Interviewer: The target is a DUF732 domain-containing protein from Mycobacterium.

Target sequence: MTAAVLAALILAPVARADQNDVAYLQELNALGLTPATLNLTSPAAEIGLAQRICLDLGPAGGGASPNELVTNMNRSFPNLDRNHLQLLVSEAVDHYCPNVLPRPLPWADPCYGGPASVDQQGEYQCRSSQ

Starting nanobody, numbered sequentially: QVQLQESGGGLVQAGGSLRLSCAASGNSKRIILMGWYRQAPGKEREFVASITNEGSILYADSVKGRFTISRDNAKNTVYLQMNSLKPEDTAVYYCAVYFRGRGRGRSYKLYWGQGTQVTVSS

Structure prediction before any mutation:
Amino acid sequence: MTAAVLAALILAPVARADQNDVAYLQELNALGLTPATLNLTSPAAEIGLAQRICLDLGPAGGGASPNELVTNMNRSFPNLDRNHLQLLVSEAVDHYCPNVLPRPLPWADPCYGGPASVDQQGEYQCRSSQ
Amino acid sequence: QVQLQESGGGLVQAGGSLRLSCAASGNSKRIILMGWYRQAPGKEREFVASITNEGSILYADSVKGRFTISRDNAKNTVYLQMNSLKPEDTAVYYCAVYFRGRGRGRSYKLYWGQGTQVTVSS
């Protein structure tokens, strides 16, 4: 993580950023996505990966499609299949850039890409997707 | 809302076998992953094995070759066949299920079972 990025996170909600890091790492561990299974050196590298995923999906990264991102990640993580890479991307987005896309990631979309509205509780209400 | 029913724990001698089961209530199409975790006294809960709705499997290094995870999609049930058990496998084993979330900001919701005790005596 670059010093500029760390400084921005520290100045904004520092306590919340630390809590997101812990929650993210706990969720990855629960999925079996540890530094060892990802061939990464540390939990800090797992956090850096999440930040990279968010950059790649956002406008600064050219807005790669989620499916293209997973395909490219498969080259870096040959020991993980697409399904586990999709879960990794989901955890990264959920914890670090939950609004990077106008809809949930394709594999996590509760309405499977179909017509949907969001109610006042923030839940998706699917139409004709039954 | 989601309920998990674990079974199959117990006391077994080293070298023995046990088979754990966990049935999840809820819409099977929303289940993304089912898994097993364990927590020994005084230690943090650790990952044991997981299987996705597409059949993709991961194991912790400490159980590879001895434990086998499998899933019955029709019953929303995950199994853990534990062979060649060692005293260090003694722990409370928890089932967990990831369901596709319904709201903004969370792709999945994780639900835990109540745990089942596995004790391996030497």

Designer: All structures and outcomes here are computed predictions, with no experiment to confirm them.

Interviewer: How does the nanobody fare with I57Y+S107R?

Designer: It ranks far worse than the start, which remains our reference. Originally, I57 in CDR2 only grazes target H84, while S107 in CDR3 hydrogen-bonds to target D94 through both backbone and side chain. The mutant cannot be placed reliably on the target, so there are no new contacts to say which larger side chain is responsible.

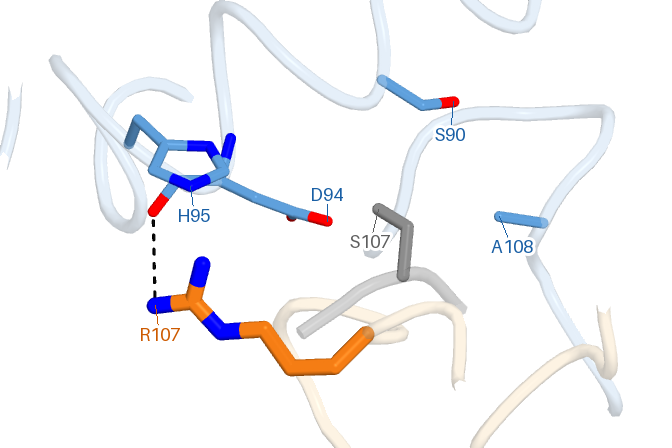
S107R near target S90, D94, H95 and A108, with the old side chain gray, the new one orange and target residues blue. Each close-up shows one of several predicted models, with close polar atoms joined by dashes; the text goes by what most predictions agree on, which may be fewer bonds.

Interviewer: What about I32T+R104F?

Designer: A large predicted loss. In the reference, I32 in CDR1 rests against target L87, and R104 in CDR3 lies along target V118 and Y124, with a backbone-to-backbone hydrogen bond to G122. Threonine offers less hydrophobic surface and phenylalanine removes a flexible, charged arm, but the mutant's position is too uncertain to test either explanation.

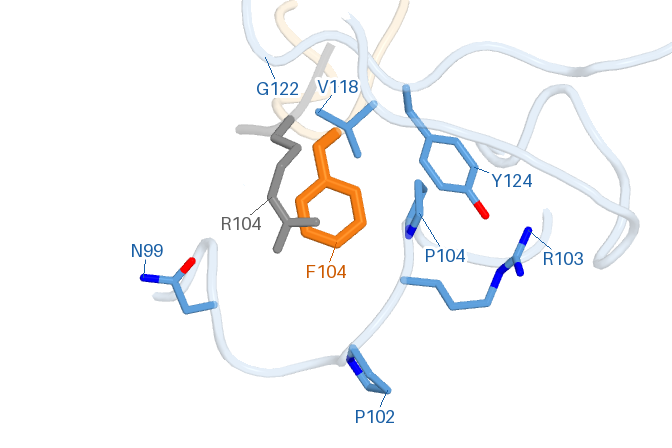
R104F with target residues including V118, G122 and Y124.

Interviewer: And I57Y+Y98N?

Designer: The calculation strongly disfavors it. Y98 in CDR3 normally hydrogen-bonds to target E27 and leans on L31, and the shorter asparagine may not reach them. However, no dependable complex emerges, and both mutants carrying I57Y share that problem, so I cannot single out Y98N.

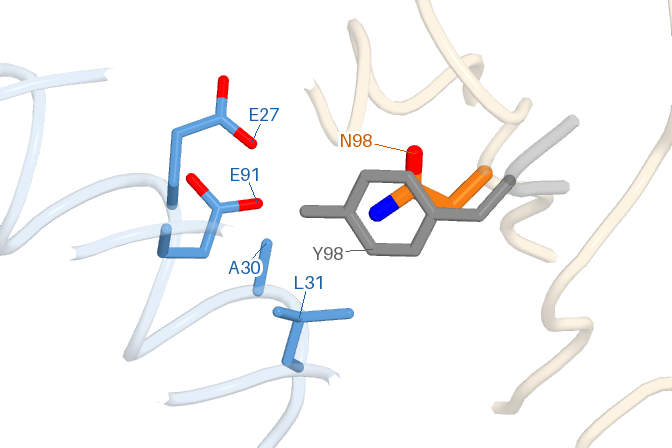
Y98N beside target E27, A30, L31 and E91.

Interviewer: What happens with S56G+L58I in CDR2?

Designer: It ranks better and becomes the reference. Serine's hydrogen bond to target D81 gives way to one from the glycine backbone. I58 keeps leucine's contacts with target G32 and H84, exchanging L80 for T37. Elsewhere, binder T52 gains a hydrogen bond to D81, and binder I32 and L33 pick up target N83 and L87 respectively. The loop may be settling more snugly, though the two mutations share the credit.

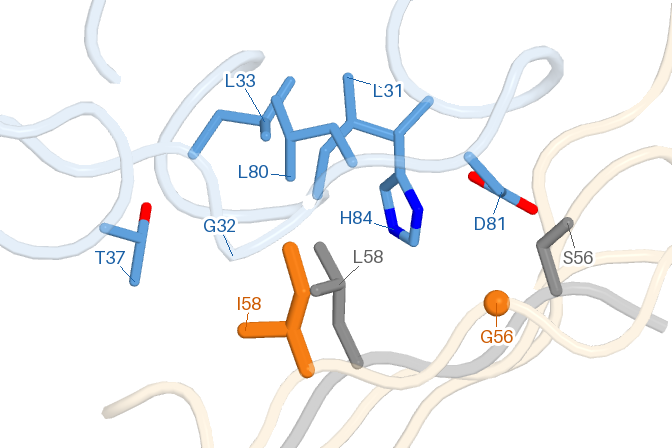
S56G+L58I among target G32, T37, L80, D81 and H84.

Interviewer: How does T52V+Y98F compare?

Designer: It is inferior by the score. Each mutation removes a hydroxyl. V52 still meets target N83 and H84 but loses D81, and F98 touches target A30 and L31 without bonding to E27. The backbone bonds from binder E54 and G56 also disappear, which suggests that the threonine helps organize a polar network around CDR2.

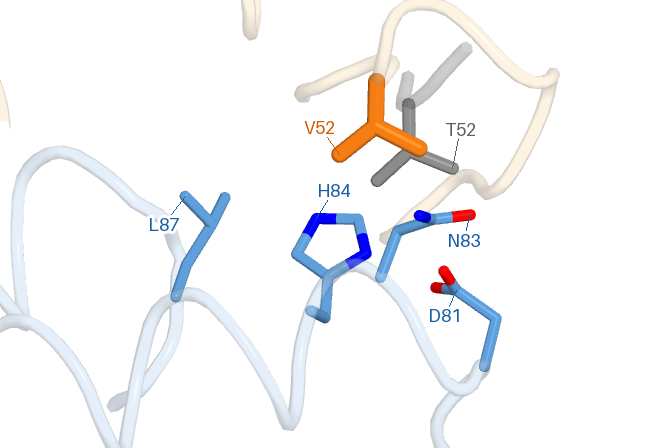
T52V beside target D81, N83, H84 and L87.

Interviewer: What does N53S+R100W do?

Designer: It gives a predicted gain, and we carry both mutations forward. In CDR2, N53 hardly reaches target N83, whereas S53 bonds to it through the backbone. In CDR3, R100 touches target A108 and hydrogen-bonds to Y112; W100 instead spreads across target Q86, L87, S90, W107 and A108. A broad ring plausibly suits this partly hydrophobic surface. Binder R30 takes over the bond to Y112, although binder Y98 and R102 lose their bonds to target E27 and Y124.

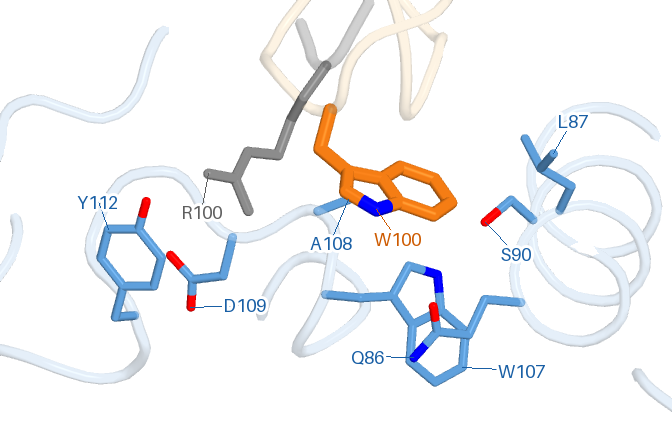
R100W among target Q86, L87, S90, W107, A108 and Y112.

Interviewer: What is the result for I57F+S107N?

Designer: Predicted affinity is lower. F57 is as marginal at target H84 as isoleucine is, and N107 preserves the bonds to target D94 while adding contact with A108. Binder R30 loses its bond to the backbone of target W107, but the contacts offer no clear explanation.

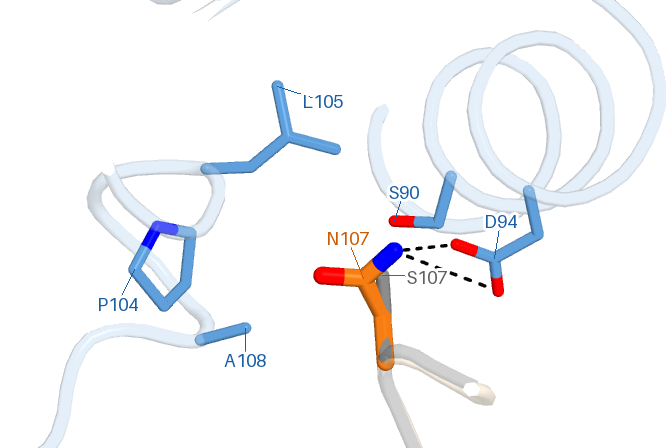
S107N near target S90, D94, L105 and A108.

Interviewer: And W100M+R102F, both in CDR3?

Designer: That mutant is far inferior by the score. Methionine retains only target W107 from the patch that tryptophan covers, while F102 touches target P110 just as arginine does. The lost coverage is the likelier cause: a slender chain cannot match the surface of a double ring.

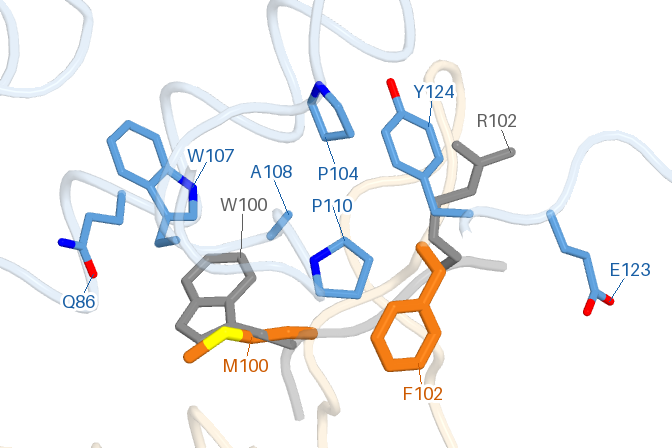
W100M+R102F with target residues including Q86, W107, A108 and P110.

Interviewer: Where does S50R+E54A land?

Designer: It ranks much worse. In CDR2, S50 only brushes target L31 and H84, and arginine there bonds to the L31 backbone. A54 keeps its own backbone bond to target N83 but loses glutamate's bonds to the backbones of R82 and N83. The nanobody also shifts, and CDR1 sheds contacts. Relieving the close approach of E54 to the likewise negative target D81 apparently cannot compensate, though the bulky arginine could itself cause the shift.

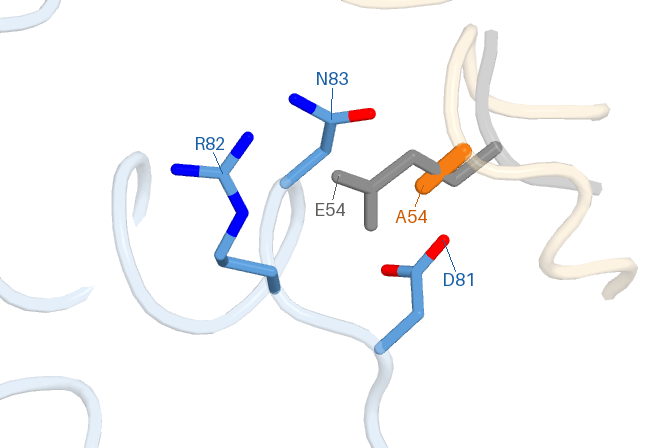
E54A beside target D81, R82 and N83.

Interviewer: How about I32L+S107E?

Designer: Predicted affinity is much lower. Binder L32 preserves the contacts with target N83 and L87, but E107 has no lasting contact and forfeits both bonds to target D94. Repulsion between the two carboxylates is a reasonable inference. Binder Y108 also loses touch with target L87.

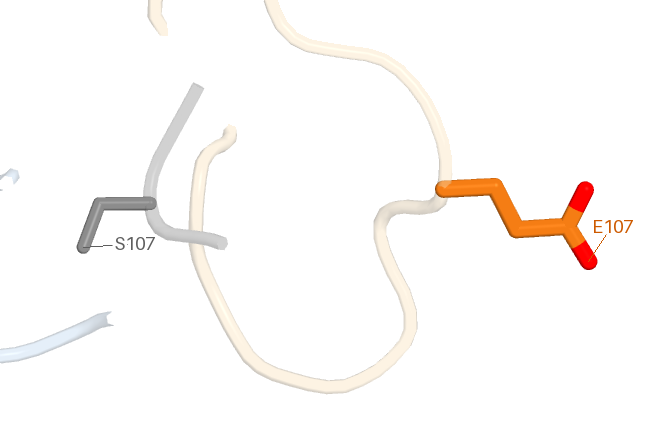
S107E, with the old binder laid onto the new pose and no target residue close enough to draw.

Interviewer: What comes of W100Y+R102Y?

Designer: The calculation disfavors it. Y100 holds target W107 and A108 but gives up Q86, L87 and S90, while Y102 still meets target P110. Tyrosine covers more than methionine and costs less, consistent with coverage mattering at binder position 100, although position 102 also differs between those mutants.

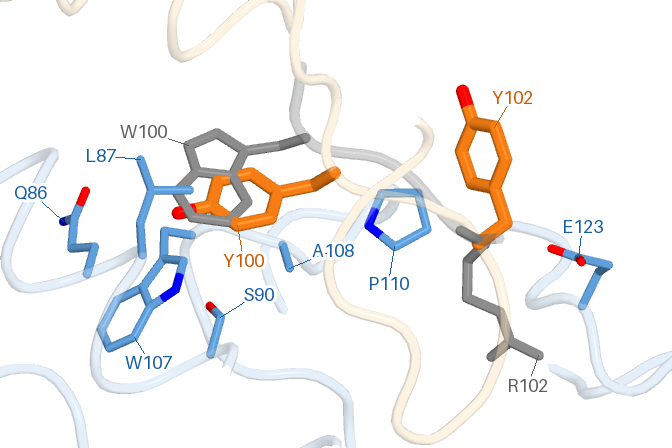
W100Y+R102Y among target Q86, L87, S90, W107, A108 and P110.

Interviewer: And the CDR3 pair R106L+S107R?

Designer: A predicted loss. Binder position 106 trades a salt bridge with target E27 for hydrophobic contact with V93 and L105. R107 forms a salt bridge with target D94, replacing serine's backbone and side-chain bonds. Complementary charge at D94 seems insufficient to repay what the pair gives up.

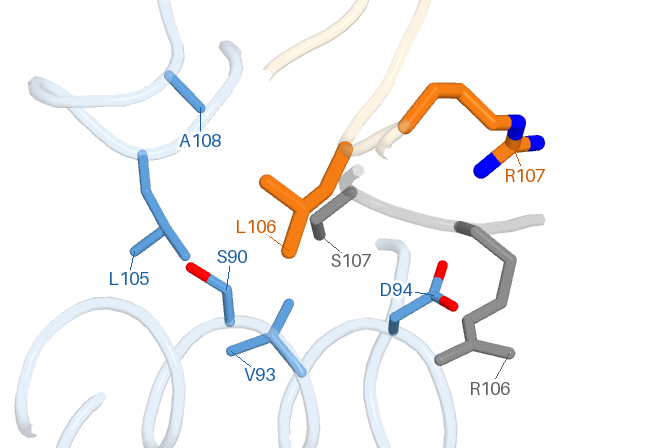
R106L+S107R near target V93, D94 and L105, with the old binder laid onto the new pose.

Interviewer: What do we get from I57Q+I58Q?

Designer: It ranks far worse. Q57 loses even the faint contact with target H84, while Q58 still lies against target G32 and H84. A polar amide may suit that spot less than a branched hydrocarbon does, but such modest contact changes do not account for the size of the drop.

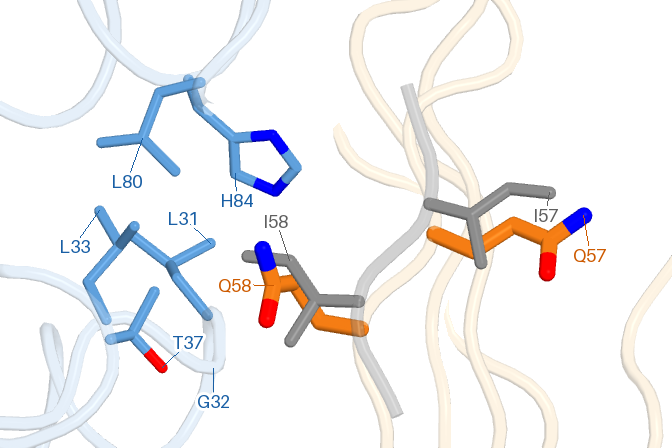
I57Q+I58Q near target G32, L33, T37, L80 and H84.

Interviewer: How does I32V+L110S fare?

Designer: It is superior by the score and becomes the new reference. Binder V32 keeps target N83 and L87 with one carbon fewer, and neither leucine nor serine at position 110 in CDR3 makes sustained contact. The differences appear elsewhere: binder L33 regains target L87, and binder R104 recovers target V118 and its backbone bond to G122. The loops may seat better, but I cannot assign that to either mutation.

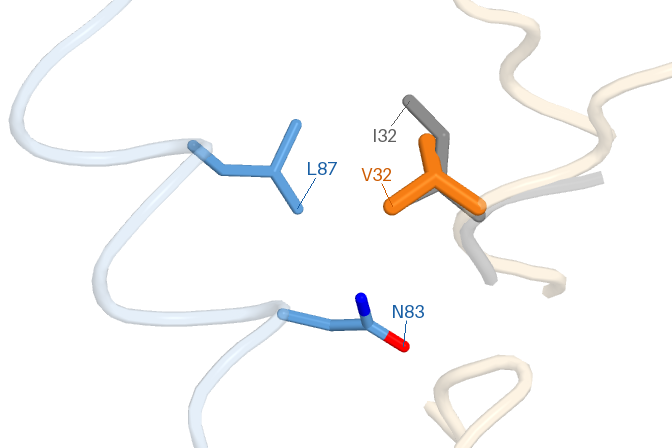
I32V beside target N83 and L87.

Interviewer: What about I58Y+R104Y?

Designer: The predicted loss is large. Y58 keeps target G32 and hydrogen-bonds to T37 but loses H84, and framework residue F47 of the binder loses target L31. Y104 only skims target G122 and E123, giving up arginine's contacts with V118 and Y124 and its backbone bond. Two separate regions lose contacts, so either could be responsible.

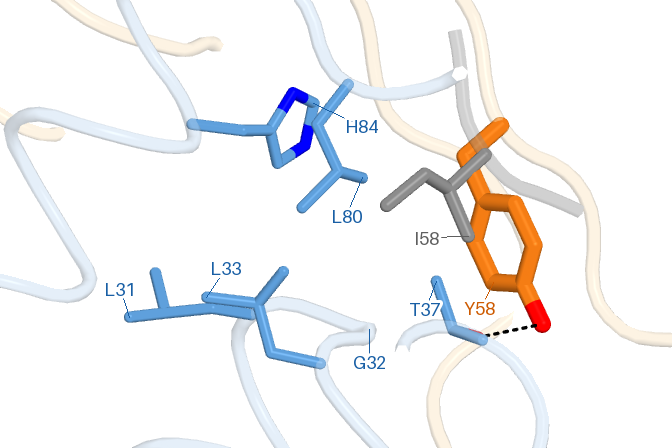
I58Y among target L31, G32, T37, L80 and H84.

Interviewer: And R104Y+Y108W?

Designer: It ranks about level, and the reference stays. Y104 again lets go of the target's strand residues. In CDR3, W108 preserves tyrosine's hydrogen bond to target E91 while exchanging L87 for E27. Unless W108 is compensating, the R104 contacts are dispensable, which points toward I58Y as the main cost in the previous mutant.

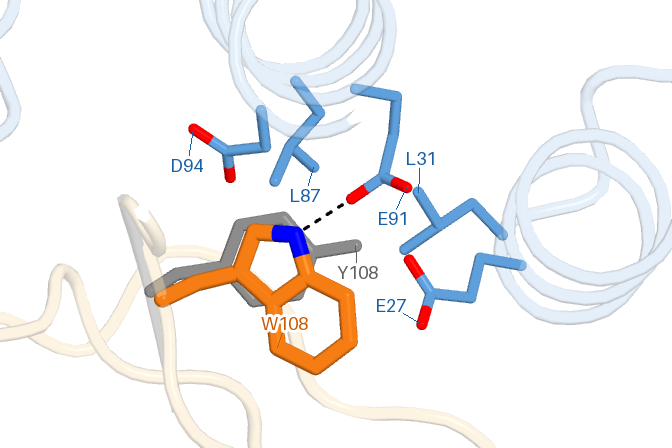
Y108W near target E27, L31, L87, E91 and D94.

Interviewer: What is the outcome of G56D+S107D?

Designer: It is heavily disfavored by the calculation. D56 bonds to target H84 and the D81 backbone, but brings its negative charge close to D81's own, and binder S53 and E54 lose bonds around target R82 and N83. D107 abandons target D94 for S90, L105 and A108. Both mutations introduce an acid near a target acid, so repulsion probably outweighs the new contacts.

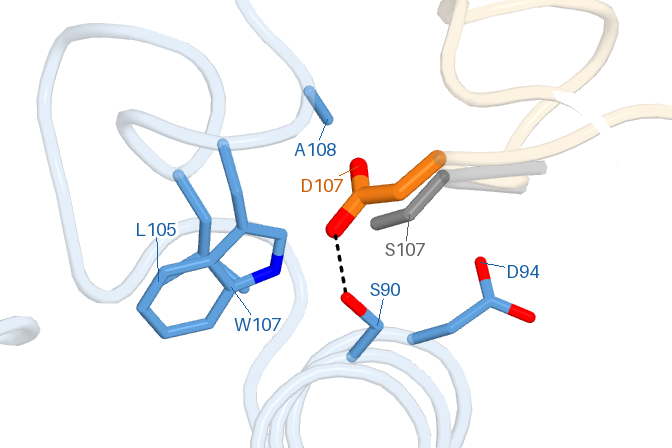
S107D near target S90, D94, L105 and A108.

Interviewer: How does R30N+Y98K compare?

Designer: Predicted affinity is essentially unchanged, so neither mutation is kept. In CDR1, R30 rests on target P110, whereas asparagine only grazes target Y112. K98 maintains contact with target L31, presumably through its hydrocarbon stem. Position 98 therefore seems to need reach more than a ring in this reference.

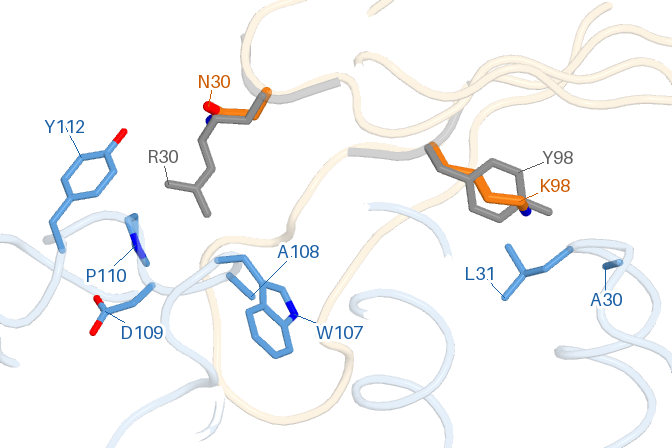
R30N+Y98K with target residues including A30, L31, P110 and Y112.

Interviewer: Which design is best overall?

Designer: The one carrying I32V+N53S+S56G+L58I+R100W+L110S, which ranks far better than the start and has a confidently predicted interface.

Its sequence: QVQLQESGGGLVQAGGSLRLSCAASGNSKRIVLMGWYRQAPGKEREFVASITSEGGIIYADSVKGRFTISRDNAKNTVYLQMNSLKPEDTAVYYCAVYFWGRGRGRSYKSYWGQGTQVTVSS

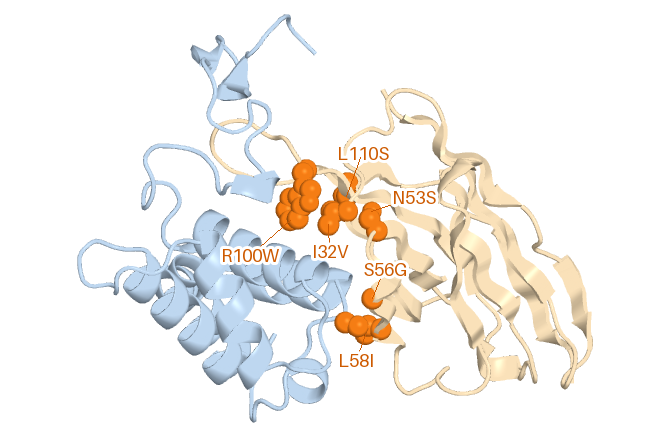
The whole final complex, with the target pale blue, the binder pale orange and side chains that differ from the start as orange spheres.

Interviewer: What does this target want from a binder?

Designer: Since the mutations come in pairs, preferences at single positions are inferences. The predictions favor a broad aromatic, tryptophan, at binder position 100, covering target Q86, L87, W107 and A108. Binder V32 and L33 add compact hydrophobic contact at target L87.

Around target D81 to H84, they favor a close-fitting CDR2: T52 for its hydroxyl, small residues at 53 and 56 that bond through the backbone, E54 reaching the target backbone, and I58 against target G32, T37 and H84.

The target's other acids are best met by a small serine at binder position 107 for D94, arginine at 106 for E27, and a hydrogen-bonding aromatic at 108 for E91. Framework Y37 and F47 cover target A30 to G32, while binder positions 30, 98 and 104 appear more tolerant.

The predictions argue against acids at binder positions 56 and 107, smaller side chains at 100, and tyrosine or glutamine at 58. Every mutant altering I57 also ranks worse, despite its minimal contact, so that isoleucine is best left in place.